Target, a DUF1905 domain-containing protein from Actinomycetes (possibly a single domain of it): MEEKKFTAKLETTADDGAWTYITWPESAEFFGTRKSVKVAGTIDGQEFKTSFLPMGGGVHMLPVKAAILSAIDKKAGDTVEVHLKERL

Starting nanobody (VHH): QVQLVETGGGLVQPGGSLKLSCAASGSIFRILIMGWYRQAPGKQRELVATMDMSGLIESEDSVKGRFTISRDNAKNTVYLQMNSLKPEDTAVYYCNALVFPRRLRSYWGQGTQVTVSS

This is the structural model for those sequences.
Amino acid sequence: MEEKKFTAKLETTADDGAWTYITWPESAEFFGTRKSVKVAGTIDGQEFKTSFLPMGGGVHMLPVKAAILSAIDKKAGDTVEVHLKERL
Amino acid sequence: QVQLVETGGGLVQPGGSLKLSCAASGSIFRILIMGWYRQAPGKQRELVATMDMSGLIESEDSVKGRFTISRDNAKNTVYLQMNSLKPEDTAVYYCNALVFPRRLRSYWGQGTQVTVSS
């Protein structure tokens, strides 16, 4: 998989704020699949290993851990840079 | 629209074991993540363990090696096997599911009490 950088806005579950995540509208085209994709990369330089989970319509979401949000001092509404390094 | 029902809590001696279950029901198109959180008196709710639809598990460091999350997709059910229980594990344990019906929503169960006491 070729490395990829893109920006995304942090979103949250509106009713309870329990989850913070990003969405990537080009994701299914980039990955060549509408299934879950395990990845490693960085969000504003903070390393992660997690899954892009399919939302339908060729879009995936990526959950962002509280530890990452705390380290970059950001919350829902803020923009982050995602750097995808490898598909696992 | 979606309900989560936890079972399996109770009172146990230090070193003991419990297995929690959480069954999701209702109008479910796709469950993205299910898992367990806990809240002890006077503390904020904290992550215990989650499993996403790809099988990737996240868990709190303090429970690694002692707690095991598993699932039965046919029953929309997630389990938490808790071994080597300590008094510090005493809390209300909540099930959470991140579900996609028309938009992304998080649902919580009502909680099940786990008490570890000598």
């Amino acid at each position: 998989m070729e490395e990829k950088k893109f920006t995304a806005k942090l979103e949250t579950t509106a009713d309870d704020g329990a989850w913070t995540y990003i969405t990537w509208p080009e994701s299914a085209e980039f990955f060549g699949t509408r299934k879950s994709v395990k990845v490693a990369g960085t969000i504003d330089g903070q390393e992660f290993k997690t899954s892009f989970l399919p939302m339908g319509g060729g879009v995936h979401m990526l959950p962002v851990k509280a530890a990452i949000l705390s380290a970059i001092d950001k919350k829902a509404g803020d923009t982050v840079e995602v750097h995808l390094k490898e598909r696992l | 629209q979606v309900q989560l029902v936890e079972t399996g809590g109770g009172l146990v001696q230090p070193g003991g074991s419990l297995k929690l279950s959480c069954a999701a029901s209702g109008s479910i198109f796709r469950i993205l993540i299910m898992g367990w959180y806990r809240q002890a008196p006077g503390k904020q709710r904290e992550l215990v363990a989650t499993m996403d639809m790809s099988g990737l598990i996240e868990s709190e460091d303090s429970v690694k090696g002692r707690f095991t999350i598993s699932r039965d997709n046919a029953k929309n059910t997630v389990y938490l096997q808790m071994n080597s229980l300590k008094p510090e594990d005493t809390a209300v344990y909540y099930c959470n599911a991140l579900v996609f019906p028309r938009r992304l929503r998080s649902y919580w169960g009502q909680g099940t009490q786990v008490t570890v006491s000598s």

Numbering is sequential along each chain, with no antibody scheme applied. The site centres on a hydrophobic target surface formed by Trp19, Tyr21, Leu53, Pro54, Met55, Met61 and Pro63, with polar groups supplied by Asp15, Asp16, Ser51 and Lys65. All three binder CDRs reach it, as does framework Trp108. Nothing here is assayed: all structures and effects on binding are model predictions. Each step edits the best binder so far, called the reference, and is compared with it.

## Step 1: L56M + E58D

In CDR2, Leu56 rests against target Thr50, and Glu58 forms a salt bridge with target Lys65. Predicted binding after L56M + E58D is stronger, and both edits enter the reference. Met56 adds contact with target Lys38, while the shorter Asp58 preserves the salt bridge. Methionine's flexible reach may suit the lysine's aliphatic stem, but neither edit is isolated.

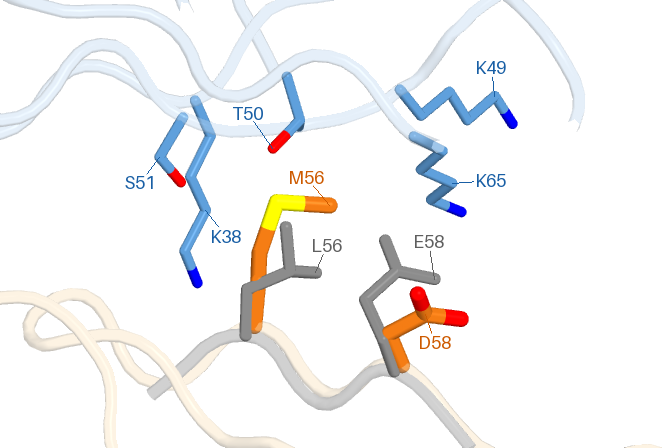
L56M + E58D, with old side chains gray, new ones orange, and target residues including Lys38, Thr50 and Lys65 blue. These views use one predicted model apiece and draw its polar contacts as dashes; the text follows the consensus of the predictions, so the two can differ.

## Step 2: L32V

Leu32 of CDR1 lies against target Leu53 and Met61. After L32V, the binder is expected to hold the target more loosely than the reference does. Val32 touches only Leu53, probably because it is too short to span both hydrophobic partners. Leucine stays.

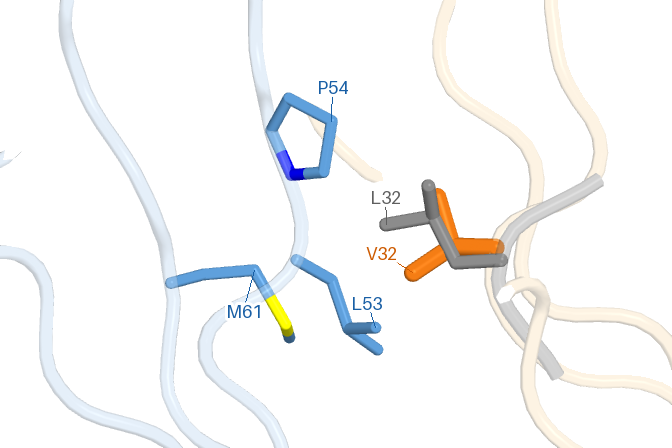
L32V beside target Leu53, Pro54 and Met61.

## Step 3: R30I + L104P

Arg30 (CDR1) hydrogen-bonds to the backbone of target Pro54, and Leu104 (CDR3) contacts target Tyr21, Met55 and Met61. The predicted effect of R30I + L104P is about neutral, so the reference stands. Ile30 makes no lasting contact, and Pro104 loses Met61. Either those interactions matter little, or something such as proline's stiffening of the loop offsets their loss.

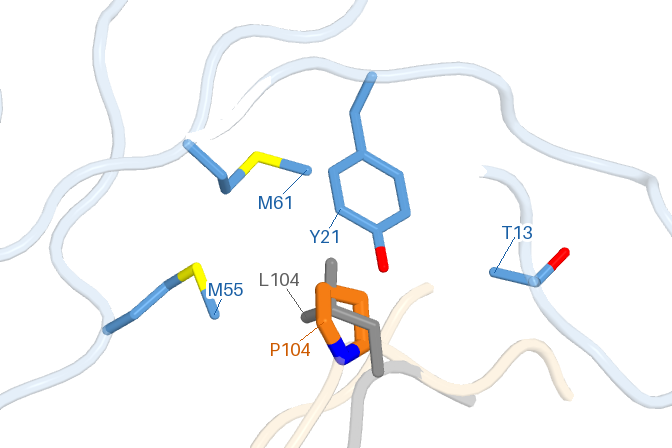
L104P near target Tyr21, Met55 and Met61.

## Step 4: L104V + R105Y

Leu104 meets target Tyr21, Met55 and Met61, while its neighbour Arg105 pairs with target Asp15. Modelled binding after L104V + R105Y is much weaker, and both are discarded. Val104 keeps Tyr21 and gains a backbone hydrogen bond with target Ala14, which binder Arg103 and Tyr105 also touch. Tyr105 lies against Asp15 too, but these gains apparently cannot replace the salt bridge and the methionine contacts.

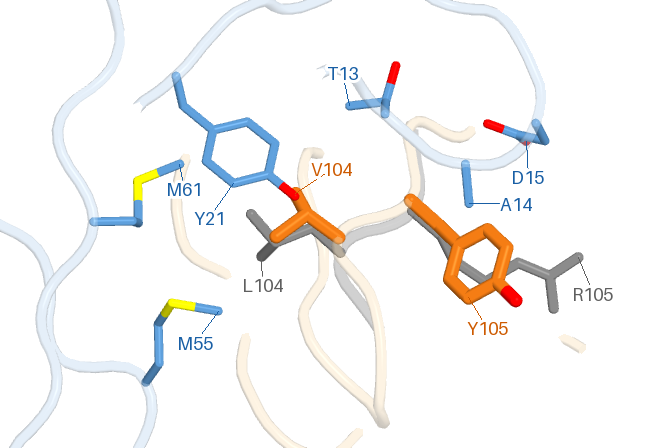
L104V + R105Y with target Ala14, Asp15, Tyr21, Met55 and Met61.

## Step 5: D52N + L104F

Asp52 (CDR2) hydrogen-bonds to target Ser51 and touches target Leu53; Leu104 occupies the target's Tyr21, Met55 and Met61 patch. After D52N + L104F, the predicted hold is far looser, and the reference stands. Asn52 loses the hydrogen bond, while Phe104 keeps leucine's partners. Binder Arg103 gains a salt bridge to target Asp15, and binder Ser54 leaves target Lys38. The amide may be a poorer acceptor than the carboxylate, although phenylalanine's bulk could also contribute.

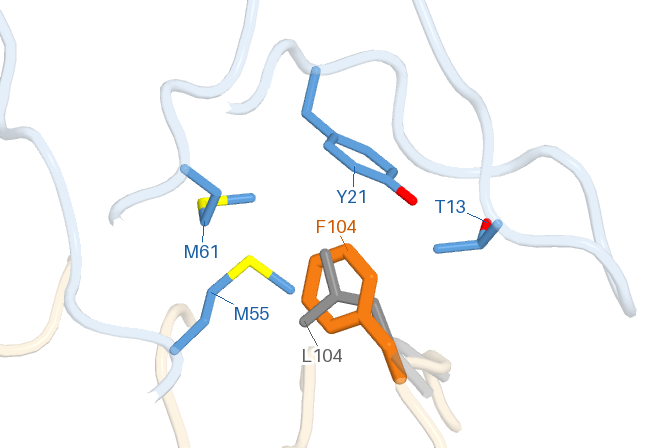
L104F among target Thr13, Tyr21, Met55 and Met61.

## Step 6: F29G

Phe29 of CDR1 has no persistent contact with the target. The computed outlook for F29G is positive, and the edit is carried forward. Gly29 also lacks a partner, so contacts do not explain the gain. Glycine may let the loop settle more easily.

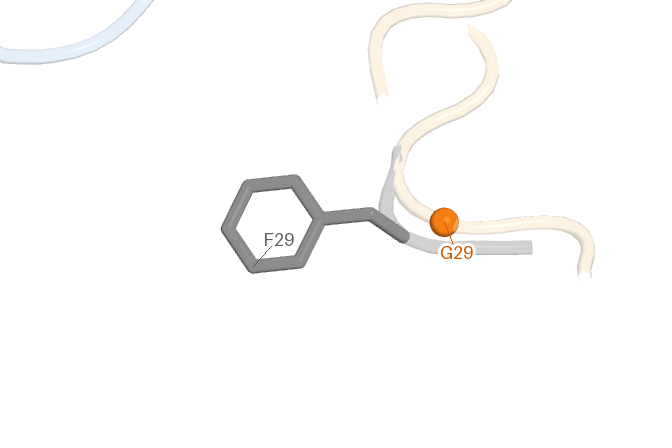
F29G, with no target residue near enough to draw.

## Step 7: L32S + M56F

Leu32 spans target Leu53 and Met61, and Met56 now lies along target Lys38, Lys49 and Thr50. Binding after L32S + M56F is predicted to be much weaker, and neither is kept. Ser32 only grazes Leu53, while Phe56 and binder Ser54 both lose Lys38. A small polar residue at 32 probably sacrifices hydrophobic packing, consistent with step 2, but the rigid ring at 56 may share the cost.

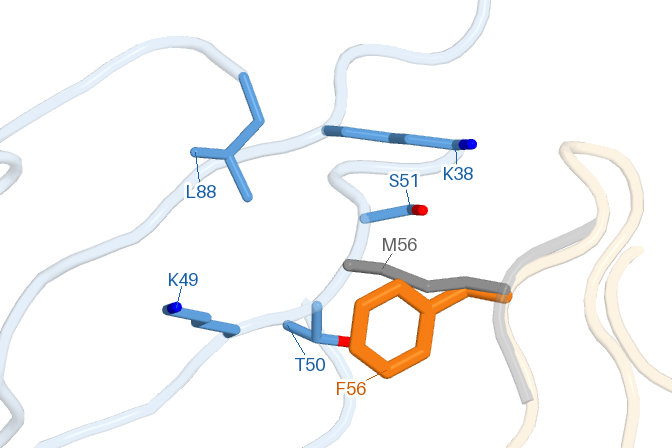
M56F beside target Lys38, Lys49 and Thr50.

## Step 8: F100I

Phe100 of CDR3 sits against target Met55. After F100I, the modelled binder holds on far more loosely than the reference, so phenylalanine stays. Ile100 still touches Met55, and the contacts alone do not explain the drop. A flat ring may suit the methionine sulfur better than a β-branched chain does.

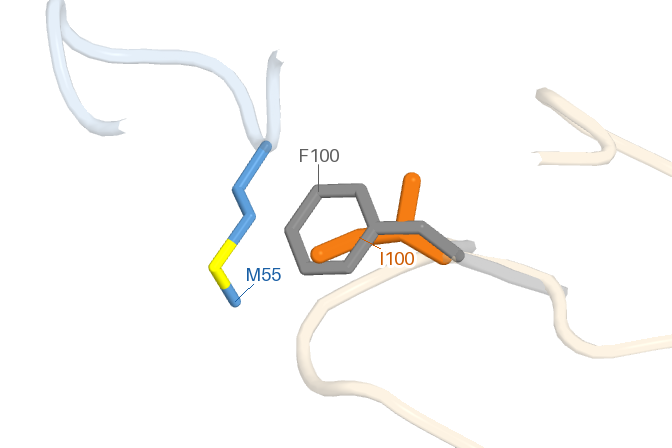
F100I next to target Met55.

## Step 9: M53D + F100I

Binder Met53 (CDR2) covers target Leu53 and Pro54, and Phe100 meets target Met55. The predicted outlook for M53D + F100I is strongly negative, and the pair is dropped. Asp53 exchanges its hydrophobic contacts for a hydrogen bond to target Ser36, Ile100 retains Met55, and binder Arg105 gains packing against target Asp15. Because F100I alone is already very costly, the effect of M53D is unresolved.

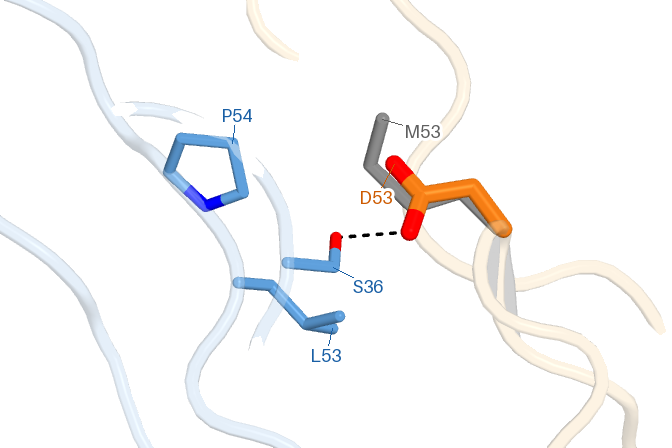
M53D with target Ser36, Leu53 and Pro54.

## Step 10: L98W

Leu98 of CDR3 leans on target Trp19. Computed binding after L98W is much weaker, and leucine is retained. The model gives no reliable placement for this variant, so its contacts cannot be read. A second indole may be too large to fit beside Trp19.

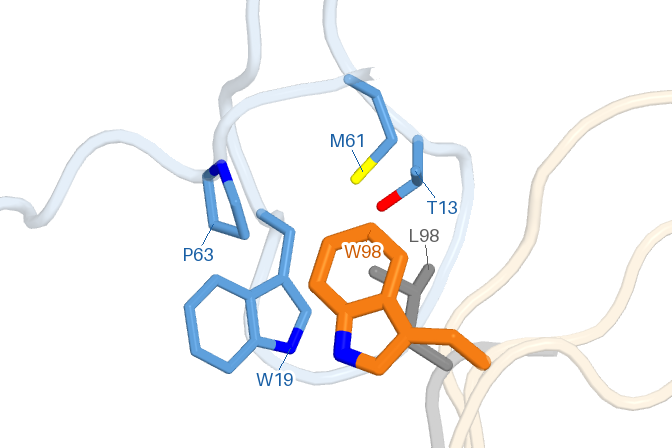
L98W near target Trp19, Met61 and Pro63.

## Step 11: N96L

Asn96 of CDR3 hydrogen-bonds to target Trp19. After N96L, the binder's expected grip is far looser than that of the reference, which is unchanged. Leu96 touches the tryptophan, but its side chain cannot hydrogen-bond. This suggests that the indole NH needs a polar partner, even within a hydrophobic site.

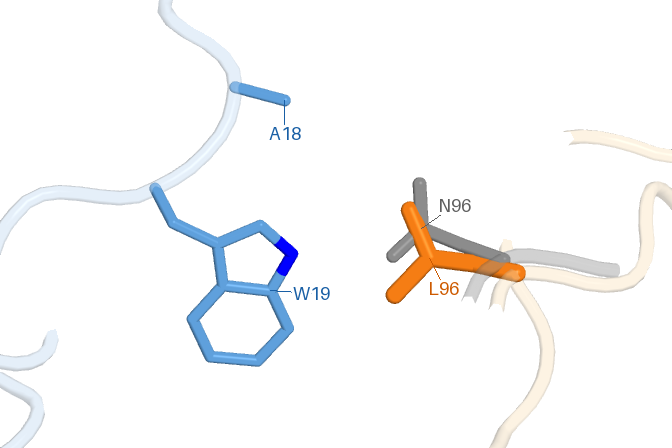
N96L beside target Ala18 and Trp19.

## Step 12: I31V + S54A

Ile31 (CDR1) has no regular target partner, whereas Ser54 (CDR2) touches target Lys38 and hydrogen-bonds to target Ser51. The binding prediction for I31V + S54A is favorable, and both join the reference. Val31 remains without a partner. Ala54 gives up the Ser51 bond but keeps Lys38 and adds a backbone hydrogen bond to it. That exchange may seat CDR2 better, though an indirect contribution from Val31 is possible.

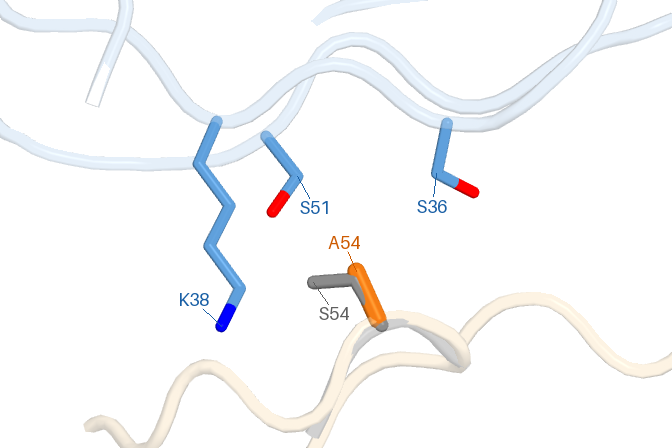
S54A with target Ser36, Lys38 and Ser51.

## Step 13: P101R

Pro101 of CDR3 does not consistently touch the target. Predicted binding after P101R is stronger, and the edit is adopted. Arg101 forms no stable contact either, leaving the cause open. A freer backbone or long-range attraction to acidic target residues could contribute.

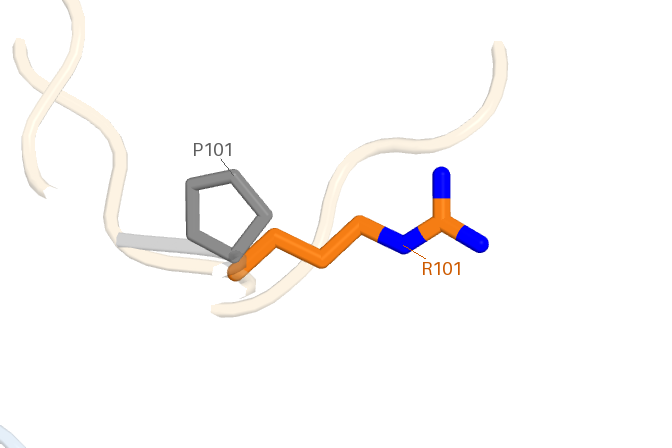
P101R, with no target residue within drawing range.

## Step 14: L98K

Leu98 provides a nonpolar contact with target Trp19. After L98K, the binder is predicted to hold on much more loosely than the reference, and the edit is rejected. Lys98 still meets Trp19, but binder Asn96 loses its hydrogen bond there. Binder Ser106 also leaves target Thr13, and binder Trp108 loses its bond to target Asp16. A charge in this hydrophobic spot probably unsettles the surrounding interface.

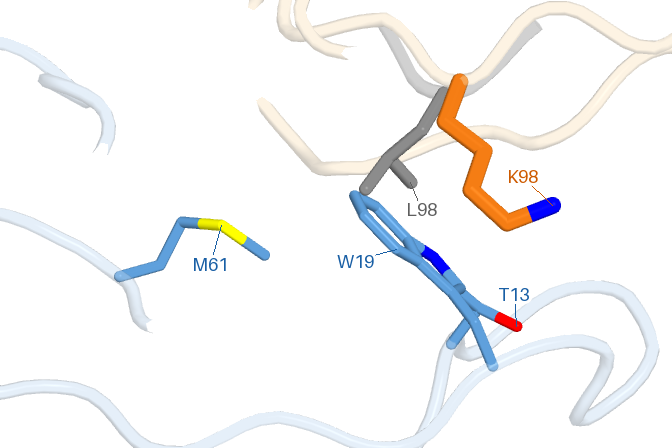
L98K near target Thr13, Trp19 and Met61.

## Step 15: L32I + R105L

Leu32 contacts target Leu53 and Met61, while Arg105 now only brushes target Asp15. The modelled outlook for L32I + R105L is negative, so the reference stands. Ile32 keeps both partners, Leu105 has no lasting one, and binder Met56 loses target Lys49. Altered branching at 32 or loss of positive charge near Asp15 could be responsible.

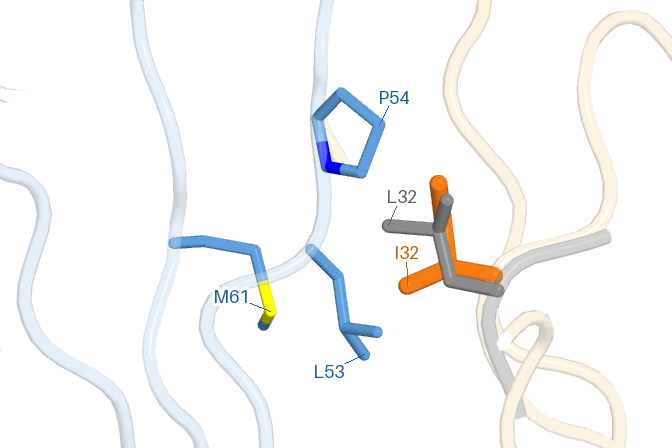
L32I against target Leu53, Pro54 and Met61.

## Step 16: L104F

Leu104 rests on target Tyr21, Met55 and Met61. Binding after L104F is computed to be weaker, and leucine stays. Phe104 keeps these partners and adds target Thr23, but binder Ala54 loses its packing against target Lys38, perhaps because the larger ring shifts the binder. The drop is smaller than in step 5, suggesting that D52N carries its own cost, although the reference differs.

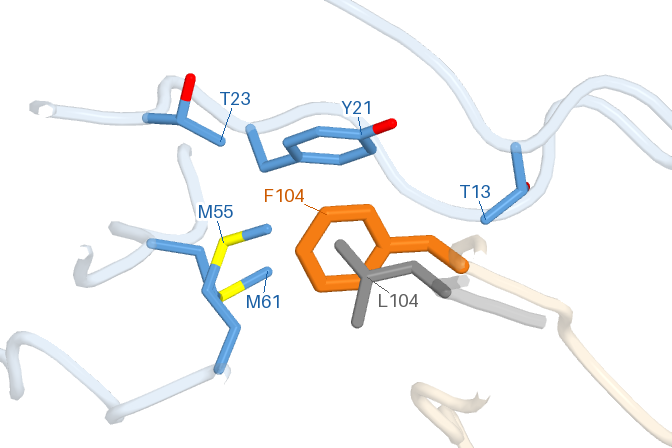
L104F with target Tyr21, Thr23, Met55 and Met61.

## Step 17: F100H

Phe100 has target Met55 as its partner. After F100H, the binder is expected to hold on about as tightly as the reference, which keeps phenylalanine. His100 maintains the contact and adds a hydrogen bond to the Met55 backbone. Set against F100I, this suggests that a flat aromatic ring matters more here than hydrophobicity alone.

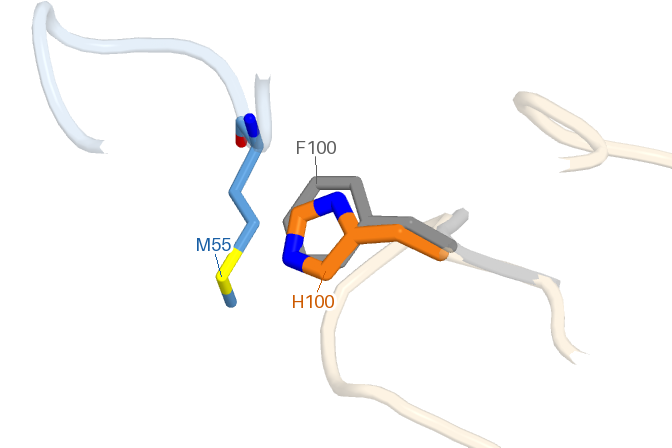
F100H beside target Met55.

## Step 18: I33W + R105S

Ile33 of CDR1 nestles among target Trp19, Leu53 and Pro63, and Arg105 makes marginal contact with target Asp15. The prediction for I33W + R105S is strongly unfavorable, and neither is kept. Trp33 retains only Trp19, Ser105 has no steady partner, and binder Asp58 loses packing against target Lys65. Tryptophan plausibly overfills this central position, though the lost charge at 105 may also count.

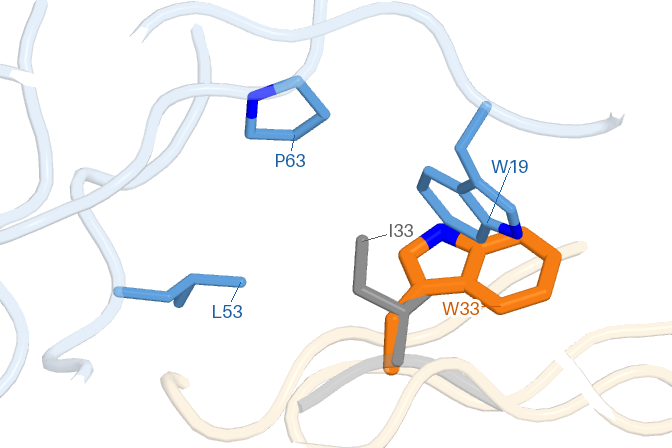
I33W among target Trp19, Leu53 and Pro63.

## Step 19: L32Y + L104Y

Both leucines touch target Met61, with Leu32 also on target Leu53 and Leu104 on target Tyr21 and Met55. Predicted binding after L32Y + L104Y is much weaker, and both leucines remain. The tyrosines keep these partners, and Tyr32 adds packing and a hydrogen bond at the backbone of target Pro54, but binder Ser106 loses target Thr13. Two large rings around the same methionine may crowd the interface.

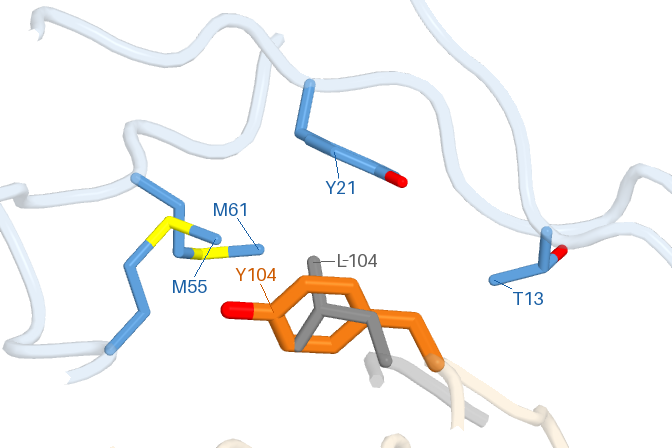
L104Y near target Thr13, Tyr21, Met55 and Met61.

## Final design

The best design is the reference set at step 13, carrying F29G + I31V + S54A + L56M + E58D + P101R. It is predicted to bind far better than the starting nanobody, and its interface is modelled with confidence.

Final sequence: QVQLVETGGGLVQPGGSLKLSCAASGSIGRVLIMGWYRQAPGKQRELVATMDMAGMIDSEDSVKGRFTISRDNAKNTVYLQMNSLKPEDTAVYYCNALVFRRRLRSYWGQGTQVTVSS

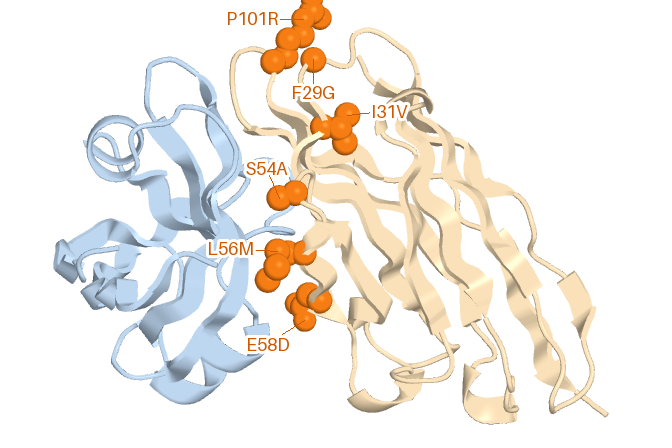
The whole final complex, with the target pale blue, the binder pale orange, and side chains that differ from the start as orange spheres.

## What the target wants

The predictions favor medium-sized aliphatic side chains on the target's hydrophobic surface: binder Leu32 across Leu53 and Met61, binder Leu98 on Trp19, and binder Leu104 on Tyr21, Met55 and Met61. Binder Ile33 appears to belong with them, although it is edited only in a pair. Position 100 prefers a flat ring, phenylalanine or histidine, against target Met55.

Among polar contacts, the predictions favor binder Asn96 bonded to target Trp19 and, less certainly, binder Asp52 bonded to target Ser51. The best CDR2 also places Ala54 and Met56 against target Lys38 and Asp58 against target Lys65, all introduced through paired edits. Binder Gly29 and Arg101 help without steady contacts.

The predictions disfavor bulk or positive charge at binder position 98, a nonpolar replacement at 96, a shorter chain at 32, isoleucine at 100 and phenylalanine at 104. Paired edits also caution against large rings at 32 and 33 and against removing Arg105. Additional contacts do not by themselves improve predicted binding, which appears to depend more on side chains that fit the available space.